# Nanobody replacements against a bacterial cupin type-2 domain protein

The target is a bacterial cupin type-2 domain-containing protein.

Target sequence: MEPVNIENLKQFSKEGFRPNIIYMGTRFKIPLICMEDGQFIPPHPSAAGIFYVVEGTAEFTIVGEVKEVGAGSIVIASHGTERGIKAKGRLVVIAFHIT

Starting nanobody, numbered sequentially along the chain: QVKLEESGGGLVQAGGSLRLSCAASERTLSKKIWAWFRQAPGAEREFVAVIDGGTGITYYADSVKGRFTISRDNAKVTVYLQMNNLKREDTAVYFCAVNESQGYSAKEEGYNYWGQGTQVTVSS

Predicted structure:
């Protein structure tokens, strides 16, 4: 598989965003999440996830606890726990969801 | 042309309740992202609540959490805002909005279609 440079895959929209799925396999998937200020993913339960903040500032909500994190941060959510992400300014997060 | 029509606003005493409705003219909007915003006199329009018409997932501004409930009826292409334990600071024009894309936003720029608003006035 060819190396992927996420700079070429960043995609922003004020009206709607969708994670850009870099990889989708049976064992894990890798979405690239690009958000403008005020966009968010509501808290919801999901697969185990590892989130790396590439640029910007995020408010992560994990089981009701809010933490503000910046670029270089890693956030981990266990399988089945609620997690949400809110952009504080323009945000890029790469995620690894373990299925 | 898409039309959003709000209803259910009015005058209510503090501690009371109101239920707002927002109906869309286009059936294709039933499963999109719907939100309520409000604008008090002299203030900017602020986010209140959002629902994904397809999944039913909701999110609320902190100022209304626990008092307001957003819900939908996909068959009627209608979204509701149940407002309980109303306070004087809830006085505003309430606007319904729809994002035809699939993103969630607390910003007005995230929404394509807007209703004309319905006045809610909370008296002491």
């Amino acid at each position: 598989m060819e190396p992927v440079n996420i700079e070429n895959l960043k995609q922003f929209s004020k009206e709607g965003f969708r994670p850009n799925i870099i990889y989708m396999g049976t064992r894990f998937k890798i979405p690239l999440i690009c958000m403008e200020d005020g966009q968010f993913i509501p808290p919801h339960p999901s697969a185990a996830g590892i989130f790396y903040v590439v640029e910007g500032t995020a408010e992560f909500t994990i089981v009701g606890e809010v933490k503000e994190v910046g670029a270089g941060s890693i956030v981990i959510a266990s399988h089945g726990t609620e997690r949400g992400i809110k952009a504080k300014g323009r945000l890029v997060v790469i995620a690894f969801h373990i299925t | 042309q898409v039309k959003l029509e709000e209803s259910g606003g009015g005058l209510v005493q503090a501690g009371g309740s109101l239920r707002l409705s927002c109906a869309a003219s286009e059936r294709t909007l039933s499963k999109k992202i719907w939100a309520w915003f409000r604008q008090a006199p002299g203030a900017e329009r602020e986010f209140v609540a959002v629902i994904d018409g397809g999944t039913g997932i909701t999110y609320y501004a902190d100022s209304v959490k626990g008092r307001f409930t957003i819900s939908r009826d996909n068959a009627k292409v209608t979204v509701y805002l149940q407002m309980n334990n109303l306070k004087r600071e809830d006085t505003a024009v309430y606007f319904c909005a729809v994002n035809e894309s699939q993103g969630y936003s607390a910003k007005e720029e995230g929404y394509n279609y807007w209703g004309q608003g319905t006045q809610v006035t909370v008296s002491s």

Every structure and effect described here comes from prediction, and no binding has been measured.

## Q102→R and A106→D

Together, Q102→R and A106→D in the binder's CDR3 are predicted to stabilize the complex. D106 keeps the backbone hydrogen bond that alanine makes with the target's G38 and adds a salt bridge to the target's K86. R102 has no lasting contact, whereas glutamine grazes the target's F17. Elsewhere, the binder's V50 leaves target F40, and its K107 loses a salt bridge to target D37. The new charge pair is the likeliest source of the gain, although neither replacement is tested alone. This candidate becomes the running best.

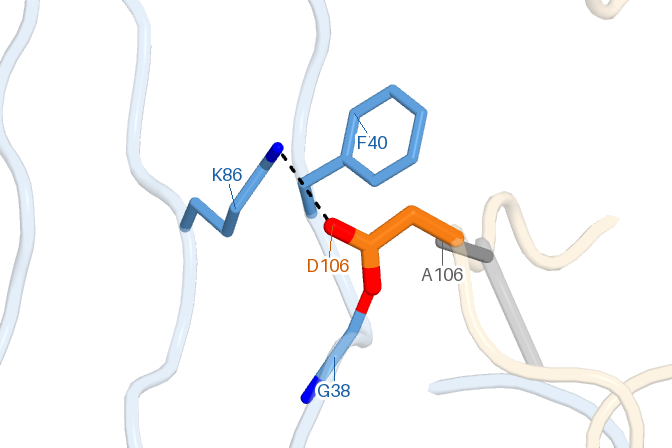
Binder replacement A106→D beside target G38, F40 and K86, with the old side chain gray, the new one orange and target residues blue. In every panel, a dashed line is a polar contact in that particular model; the description keeps to bonds found in a majority of the models.

## G103→Y and Y104→L

This CDR3 pair, G103→Y with Y104→L, is predicted to destabilize the complex severely. In the running best, Y104 lies against the target's F40 and P42 and shares a backbone hydrogen bond with F40, while G103 brushes target E15 and G16. The candidate has no reliable pose, so its contacts are unknown. Losing the ring at 104, crowding the glycine site or both could be responsible.

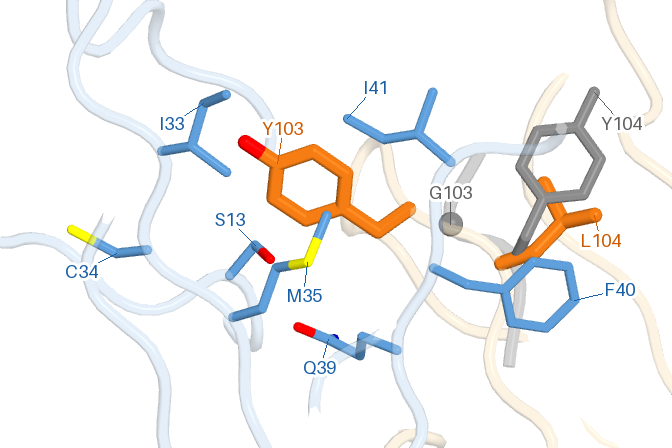
Binder replacements Y104→L and G103→Y near target residues including M35, Q39, F40 and I41.

## S101→Q and S105→L

A large destabilization is predicted for S101→Q with S105→L. These CDR3 serines rest against the target's E15 and Q39, respectively, and the candidate cannot be placed with confidence. Leucine may be too bulky or too nonpolar beside Q39, but its effect cannot be separated from that of the glutamine.

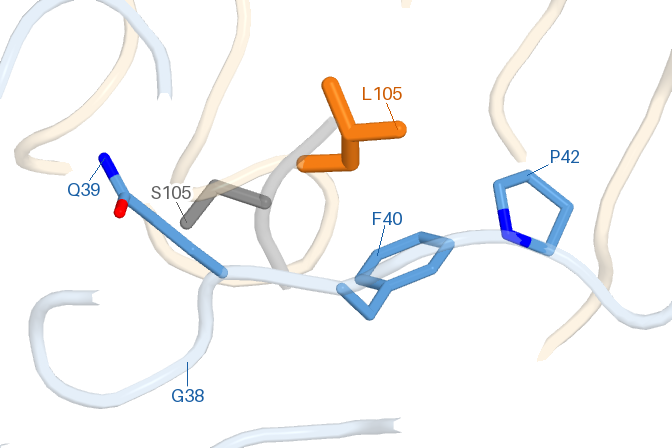
Binder replacement S105→L, overlaid on the earlier design's pose, with target G38, Q39, F40 and P42.

## D106→F and K107→F

Introducing D106→F and K107→F is predicted to destabilize the complex greatly. The candidate gives up the aspartate that pairs with target K86 and the lysine that lies along target D37 and G38, and no dependable pose emerges. Hydrophobic rings are plausibly poor partners for this charged patch.

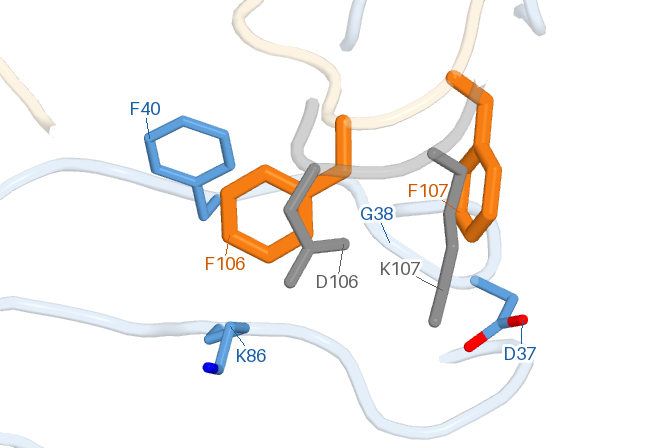
Binder replacements D106→F and K107→F with target D37, G38, F40 and K86.

## S101→T and D106→V

With S101→T and D106→V, the complex is predicted to be less stable. T101 stays against the target's E15 and adds a hydrogen bond to its backbone. V106 keeps the backbone bond to target G38 and packs against G38 and F40, while the binder's K107 recovers its salt bridge to target D37. Valine cannot pair with target K86, however, and that loss appears to outweigh the gains.

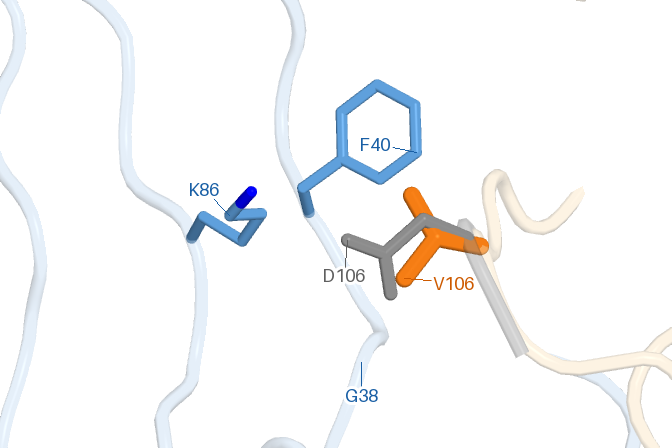
Binder replacement D106→V with target G38, F40 and K86.

## Y104→W and D106→I

Y104→W combined with D106→I is predicted to destabilize the complex. Tryptophan reproduces the tyrosine's contacts with target F40 and P42. Isoleucine behaves like valine: it holds the backbone bond to target G38 and lies against G38 and F40, and the bridge from binder K107 to target D37 returns. The missing charge pair with target K86 is again the likely cost, though tryptophan may contribute.

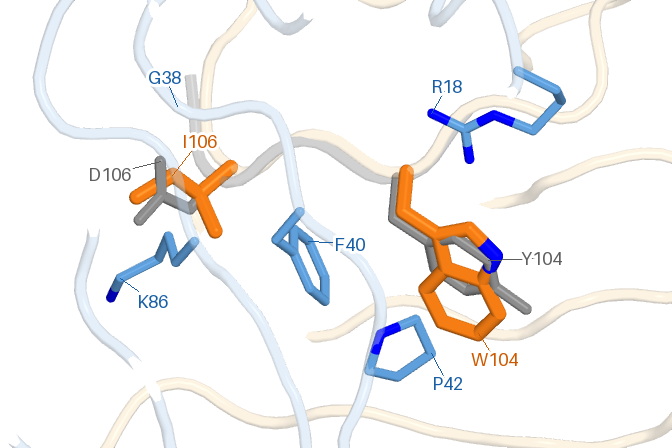
Binder replacements Y104→W and D106→I with target R18, G38, F40, P42 and K86.

## S101→K and G110→D

The prediction for S101→K with G110→D is a strongly destabilized complex. In the running best, S101 touches the target's E15 and G110, later in CDR3, just reaches the target's K14. Each new charge looks complementary to its neighbor, yet the candidate has no trustworthy pose. Replacing the glycine may disturb the loop's shape, but there are no contacts to confirm this.

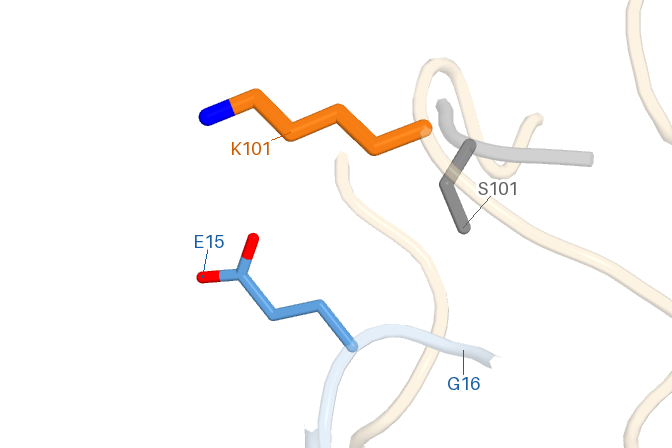
Binder replacement S101→K with target E15 and G16.

## I57→F and Y104→M

Pairing I57→F in CDR2 with Y104→M is predicted to destabilize the complex. F57 extends the isoleucine's contact with target P42 to P43, while the binder's Y59 loses its own contact with P43. M104 retains the backbone bond to target F40 and the packing against F40 and P42. The larger residue at 57 may displace Y59, or flexible methionine may cover this surface less well than a ring.

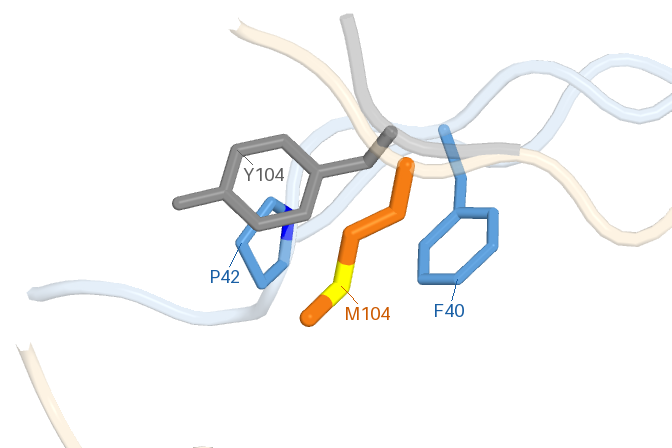
Binder replacement Y104→M with target F40 and P42.

## T55→D and S101→H

T55→D and S101→H are predicted to leave the stability of the complex essentially unchanged. Position 55 in CDR2 has no persistent target contact with either side chain. H101 sits against target E15 as serine does, and the binder's Y59 picks up contact with target K86. Position 101 can evidently hold a larger residue, but the running best stays as it is.

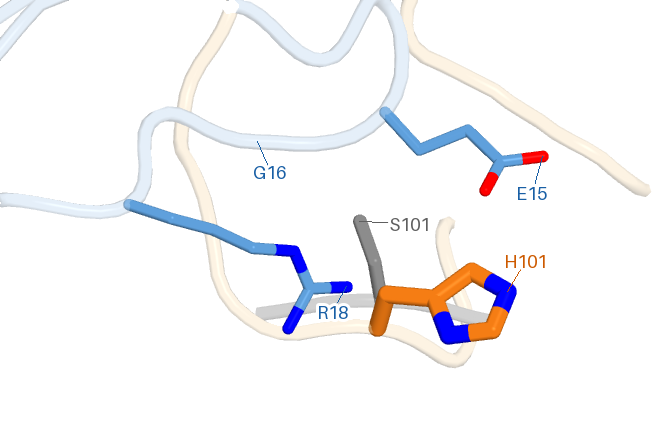
Binder replacement S101→H with target E15, G16 and R18.

## S101→G and S105→T

The combination of S101→G and S105→T is predicted to stabilize the complex substantially. G101 now only skims the target's E15, and T105 lies against the target's Q39 as serine does. The gains appear elsewhere in the binder: V50 returns to target F40, K107 regains its salt bridge to target D37, and N112 forms a hydrogen bond with target E15. Glycine's backbone freedom and threonine's branching may help CDR3 settle, though the credit cannot be divided. This candidate becomes the running best, carrying G101, R102, T105 and D106.

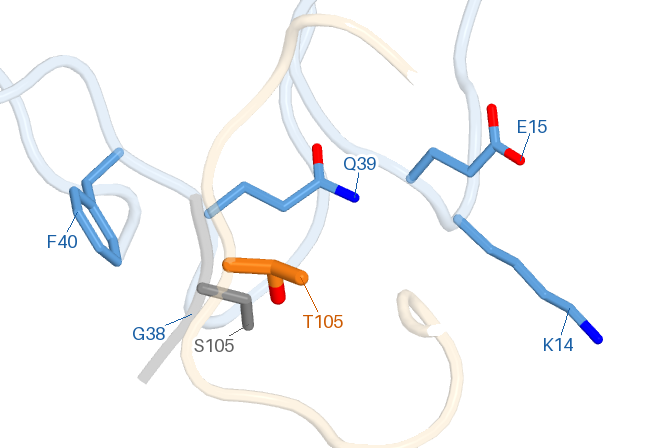
Binder replacement S105→T with target K14, E15, G38, Q39 and F40.

## Y59→R and N99→Y

Y59→R in CDR2 with N99→Y in CDR3 is predicted to destabilize the complex sharply. In the running best, Y59 covers target F40 and P43, and N99 rests on target E15 and hydrogen-bonds to its backbone. The candidate's placement is uncertain. Arginine may be unwelcome near the target's K86, and tyrosine is probably too long to reproduce the asparagine's bond.

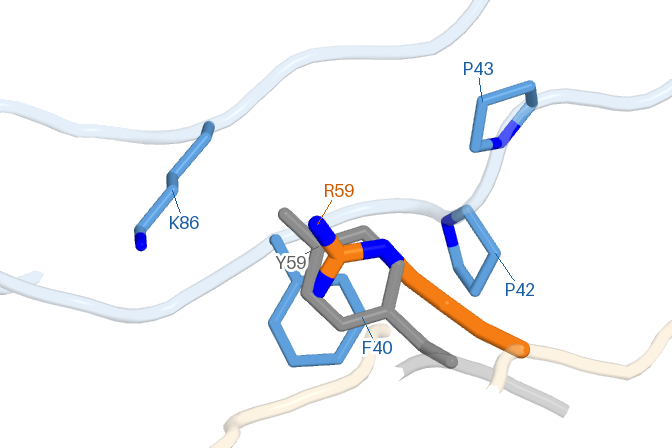
Binder replacement Y59→R with target F40, P42, P43 and K86.

## Y59→F and G101→R

A much less stable complex is predicted for Y59→F with G101→R. F59 keeps the tyrosine's packing against target F40 and P43, and R101 goes from glycine's faint contact to packing and a salt bridge with target E15. These contacts do not explain the decline. The loop may depend on its glycine, or the tyrosine hydroxyl may matter in a way the contacts do not show.

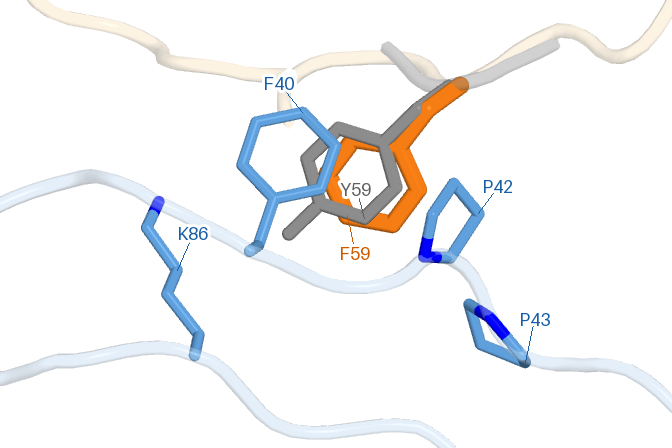
Binder replacement Y59→F with target F40, P42, P43 and K86.

## N99→D and Y104→V

N99→D alongside Y104→V is predicted to cause a major destabilization. No credible pose is found. Aspartate lacks the amide with which asparagine can donate a hydrogen bond to the backbone of target E15, and it brings a like charge close to that glutamate. Valine offers much less surface than tyrosine to target F40 and P42. Either could be costly.

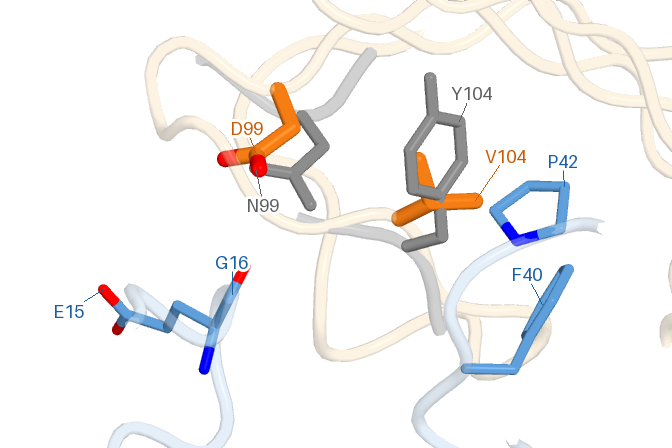
Binder replacements Y104→V and N99→D with target E15, G16, F40 and P42.

## G103→I and N112→S

Making G103→I and N112→S is predicted to destabilize the complex markedly. Glycine only grazes target E15, G16 and F17, whereas I103 presses against target G16, M35 and Q39. S112 is barely within reach of target E15, so the asparagine's hydrogen bond disappears. The added packing may come at the price of loop strain, and the lost bond could also account for the result.

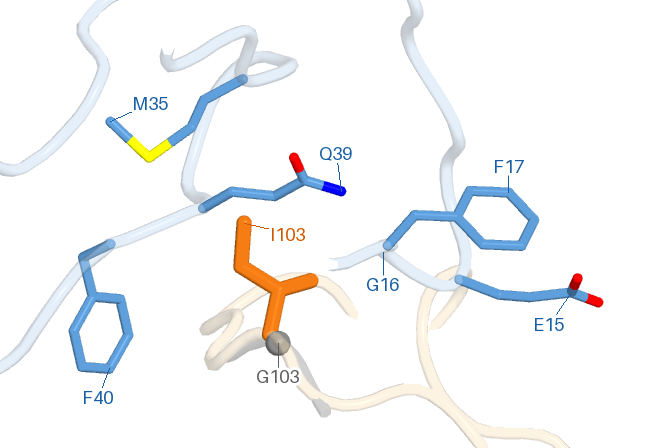
Binder replacement G103→I with target E15, G16, F17, M35, Q39 and F40.

## N99→L and D106→Y

The complex is predicted to be heavily destabilized by N99→L with D106→Y. L99 still touches target E15 but cannot hydrogen-bond to its backbone. Y106 keeps the backbone bond to target G38 and lies against G38, F40 and K86, without the salt bridge. New hydrogen bonds join binder Y59 to target K86, R102 to target F17 and T105 to target G38, while binder V50 leaves target F40. The additions apparently cannot make up for the polar interactions of N99 and D106.

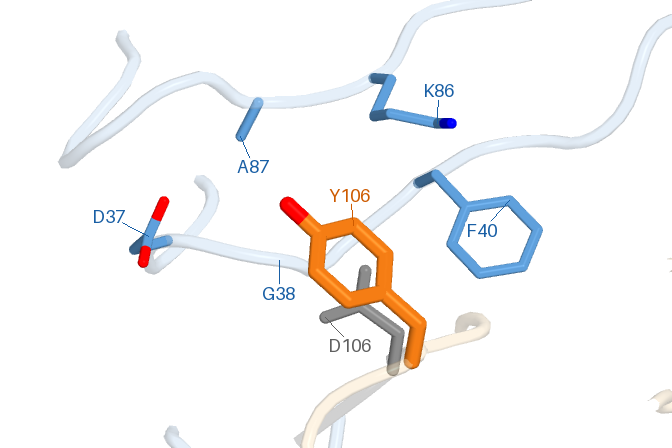
Binder replacement D106→Y with target D37, G38, F40, K86 and A87.

## Y104→W and D106→T

Y104→W with D106→T is predicted to destabilize the complex by a wide margin. W104 again matches the tyrosine's contacts. T106 keeps the backbone bond to target G38, adds another hydrogen bond to that backbone and touches target F40, which binder V50 no longer reaches. The salt bridge to target K86 is gone, suggesting that a neutral polar group cannot substitute for the charge, although tryptophan may share the blame.

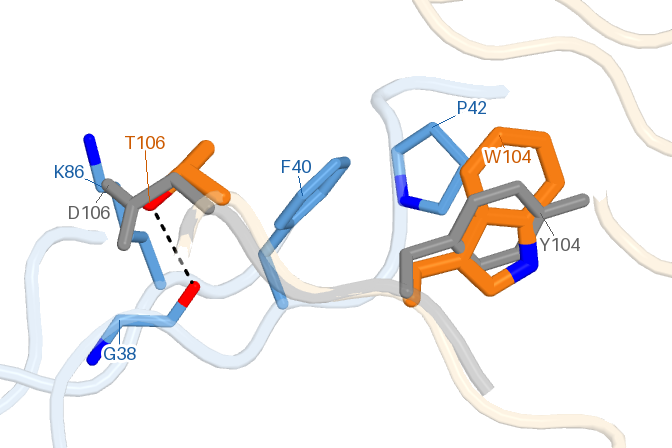
Binder replacements Y104→W and D106→T with target G38, F40, P42 and K86.

## G103→N and Y104→M

For G103→N with Y104→M, the prediction is a pronounced destabilization. The candidate has no well-defined pose. M104 does maintain contact with target F40 and P42 when paired with F57, so suspicion falls on losing the glycine beside target G16 and F17. That comparison is only suggestive, because the backgrounds differ.

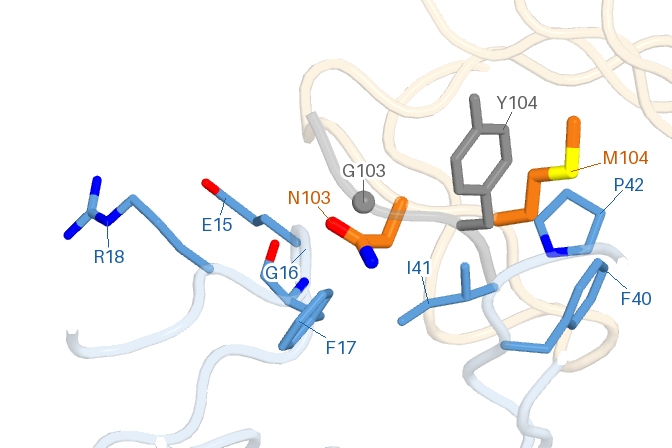
Binder replacements Y104→M and G103→N near target residues including G16, F17, F40 and P42.

## N99→I and T105→L

N99→I and T105→L together are predicted to destabilize the complex drastically. The pose is unresolved. Isoleucine has no side-chain donor for the backbone of target E15, and leucine puts a larger, nonpolar group where threonine meets target Q39. Both sites plausibly prefer compact polar residues.

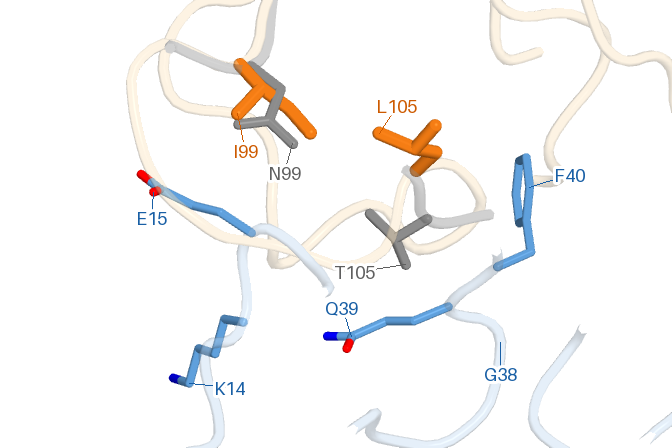
Binder replacements T105→L and N99→I, overlaid on the earlier design's pose, with target K14, E15, G38, Q39 and F40.

## G101→N and R102→L

Combining G101→N with R102→L is predicted to destabilize the complex considerably. N101 makes fuller contact with target E15 than glycine does, and position 102 exchanges a marginal contact with target F17 for one with target R18. The binder's N112 loses its hydrogen bond to E15. A side chain at 101 may interfere with that bond, although R101 does not show this loss and L102 could be responsible.

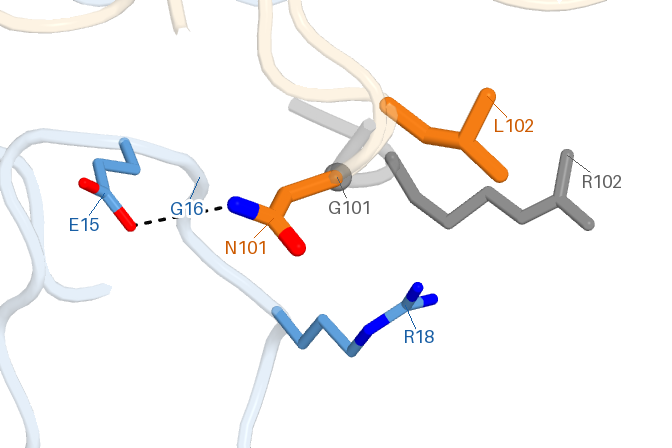
Binder replacements G101→N and R102→L with target E15, G16 and R18.

## What the predictions favor

The best design overall carries S101→G, Q102→R, S105→T and A106→D. Its modelled interface is confident, and its complex is predicted to be far more stable than that of the starting nanobody.

Final sequence: QVKLEESGGGLVQAGGSLRLSCAASERTLSKKIWAWFRQAPGAEREFVAVIDGGTGITYYADSVKGRFTISRDNAKVTVYLQMNNLKREDTAVYFCAVNEGRGYTDKEEGYNYWGQGTQVTVSS

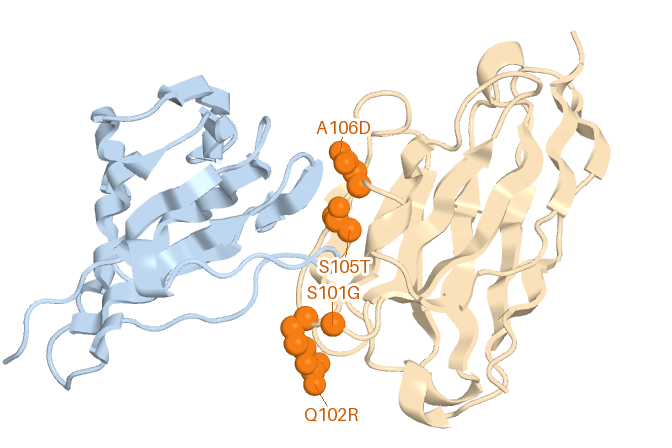
The final complex, with the target pale blue, the binder pale orange and side chains that differ from the start shown as orange spheres.

The predictions favor a CDR3 that runs along the target's G38 to F40 strand, held by backbone hydrogen bonds from binder positions 104 and 106. The target's F40, P42 and P43 form a nonpolar surface, covered by the binder's V50, I57, Y59 and Y104. Tyrosine remains the preferred residue at 59 and 104.

Around that surface, the target favors matched polar partners: an aspartate at binder position 106 for target K86, a lysine at 107 for target D37, a small hydroxyl-bearing threonine at 105 for target Q39, and asparagines at 99 and 112 for target E15. Glycines at binder positions 101 and 103 make little contact and may serve the shape of the loop.

All replacements come in pairs, so these individual preferences are inferences. The predictions argue against removing the charge at 106, replacing N99 or Y104, adding a side chain at 103 and placing leucine at 105. Extra packing or a new salt bridge is not enough on its own, since several candidates gain such contacts and are still predicted to destabilize the complex.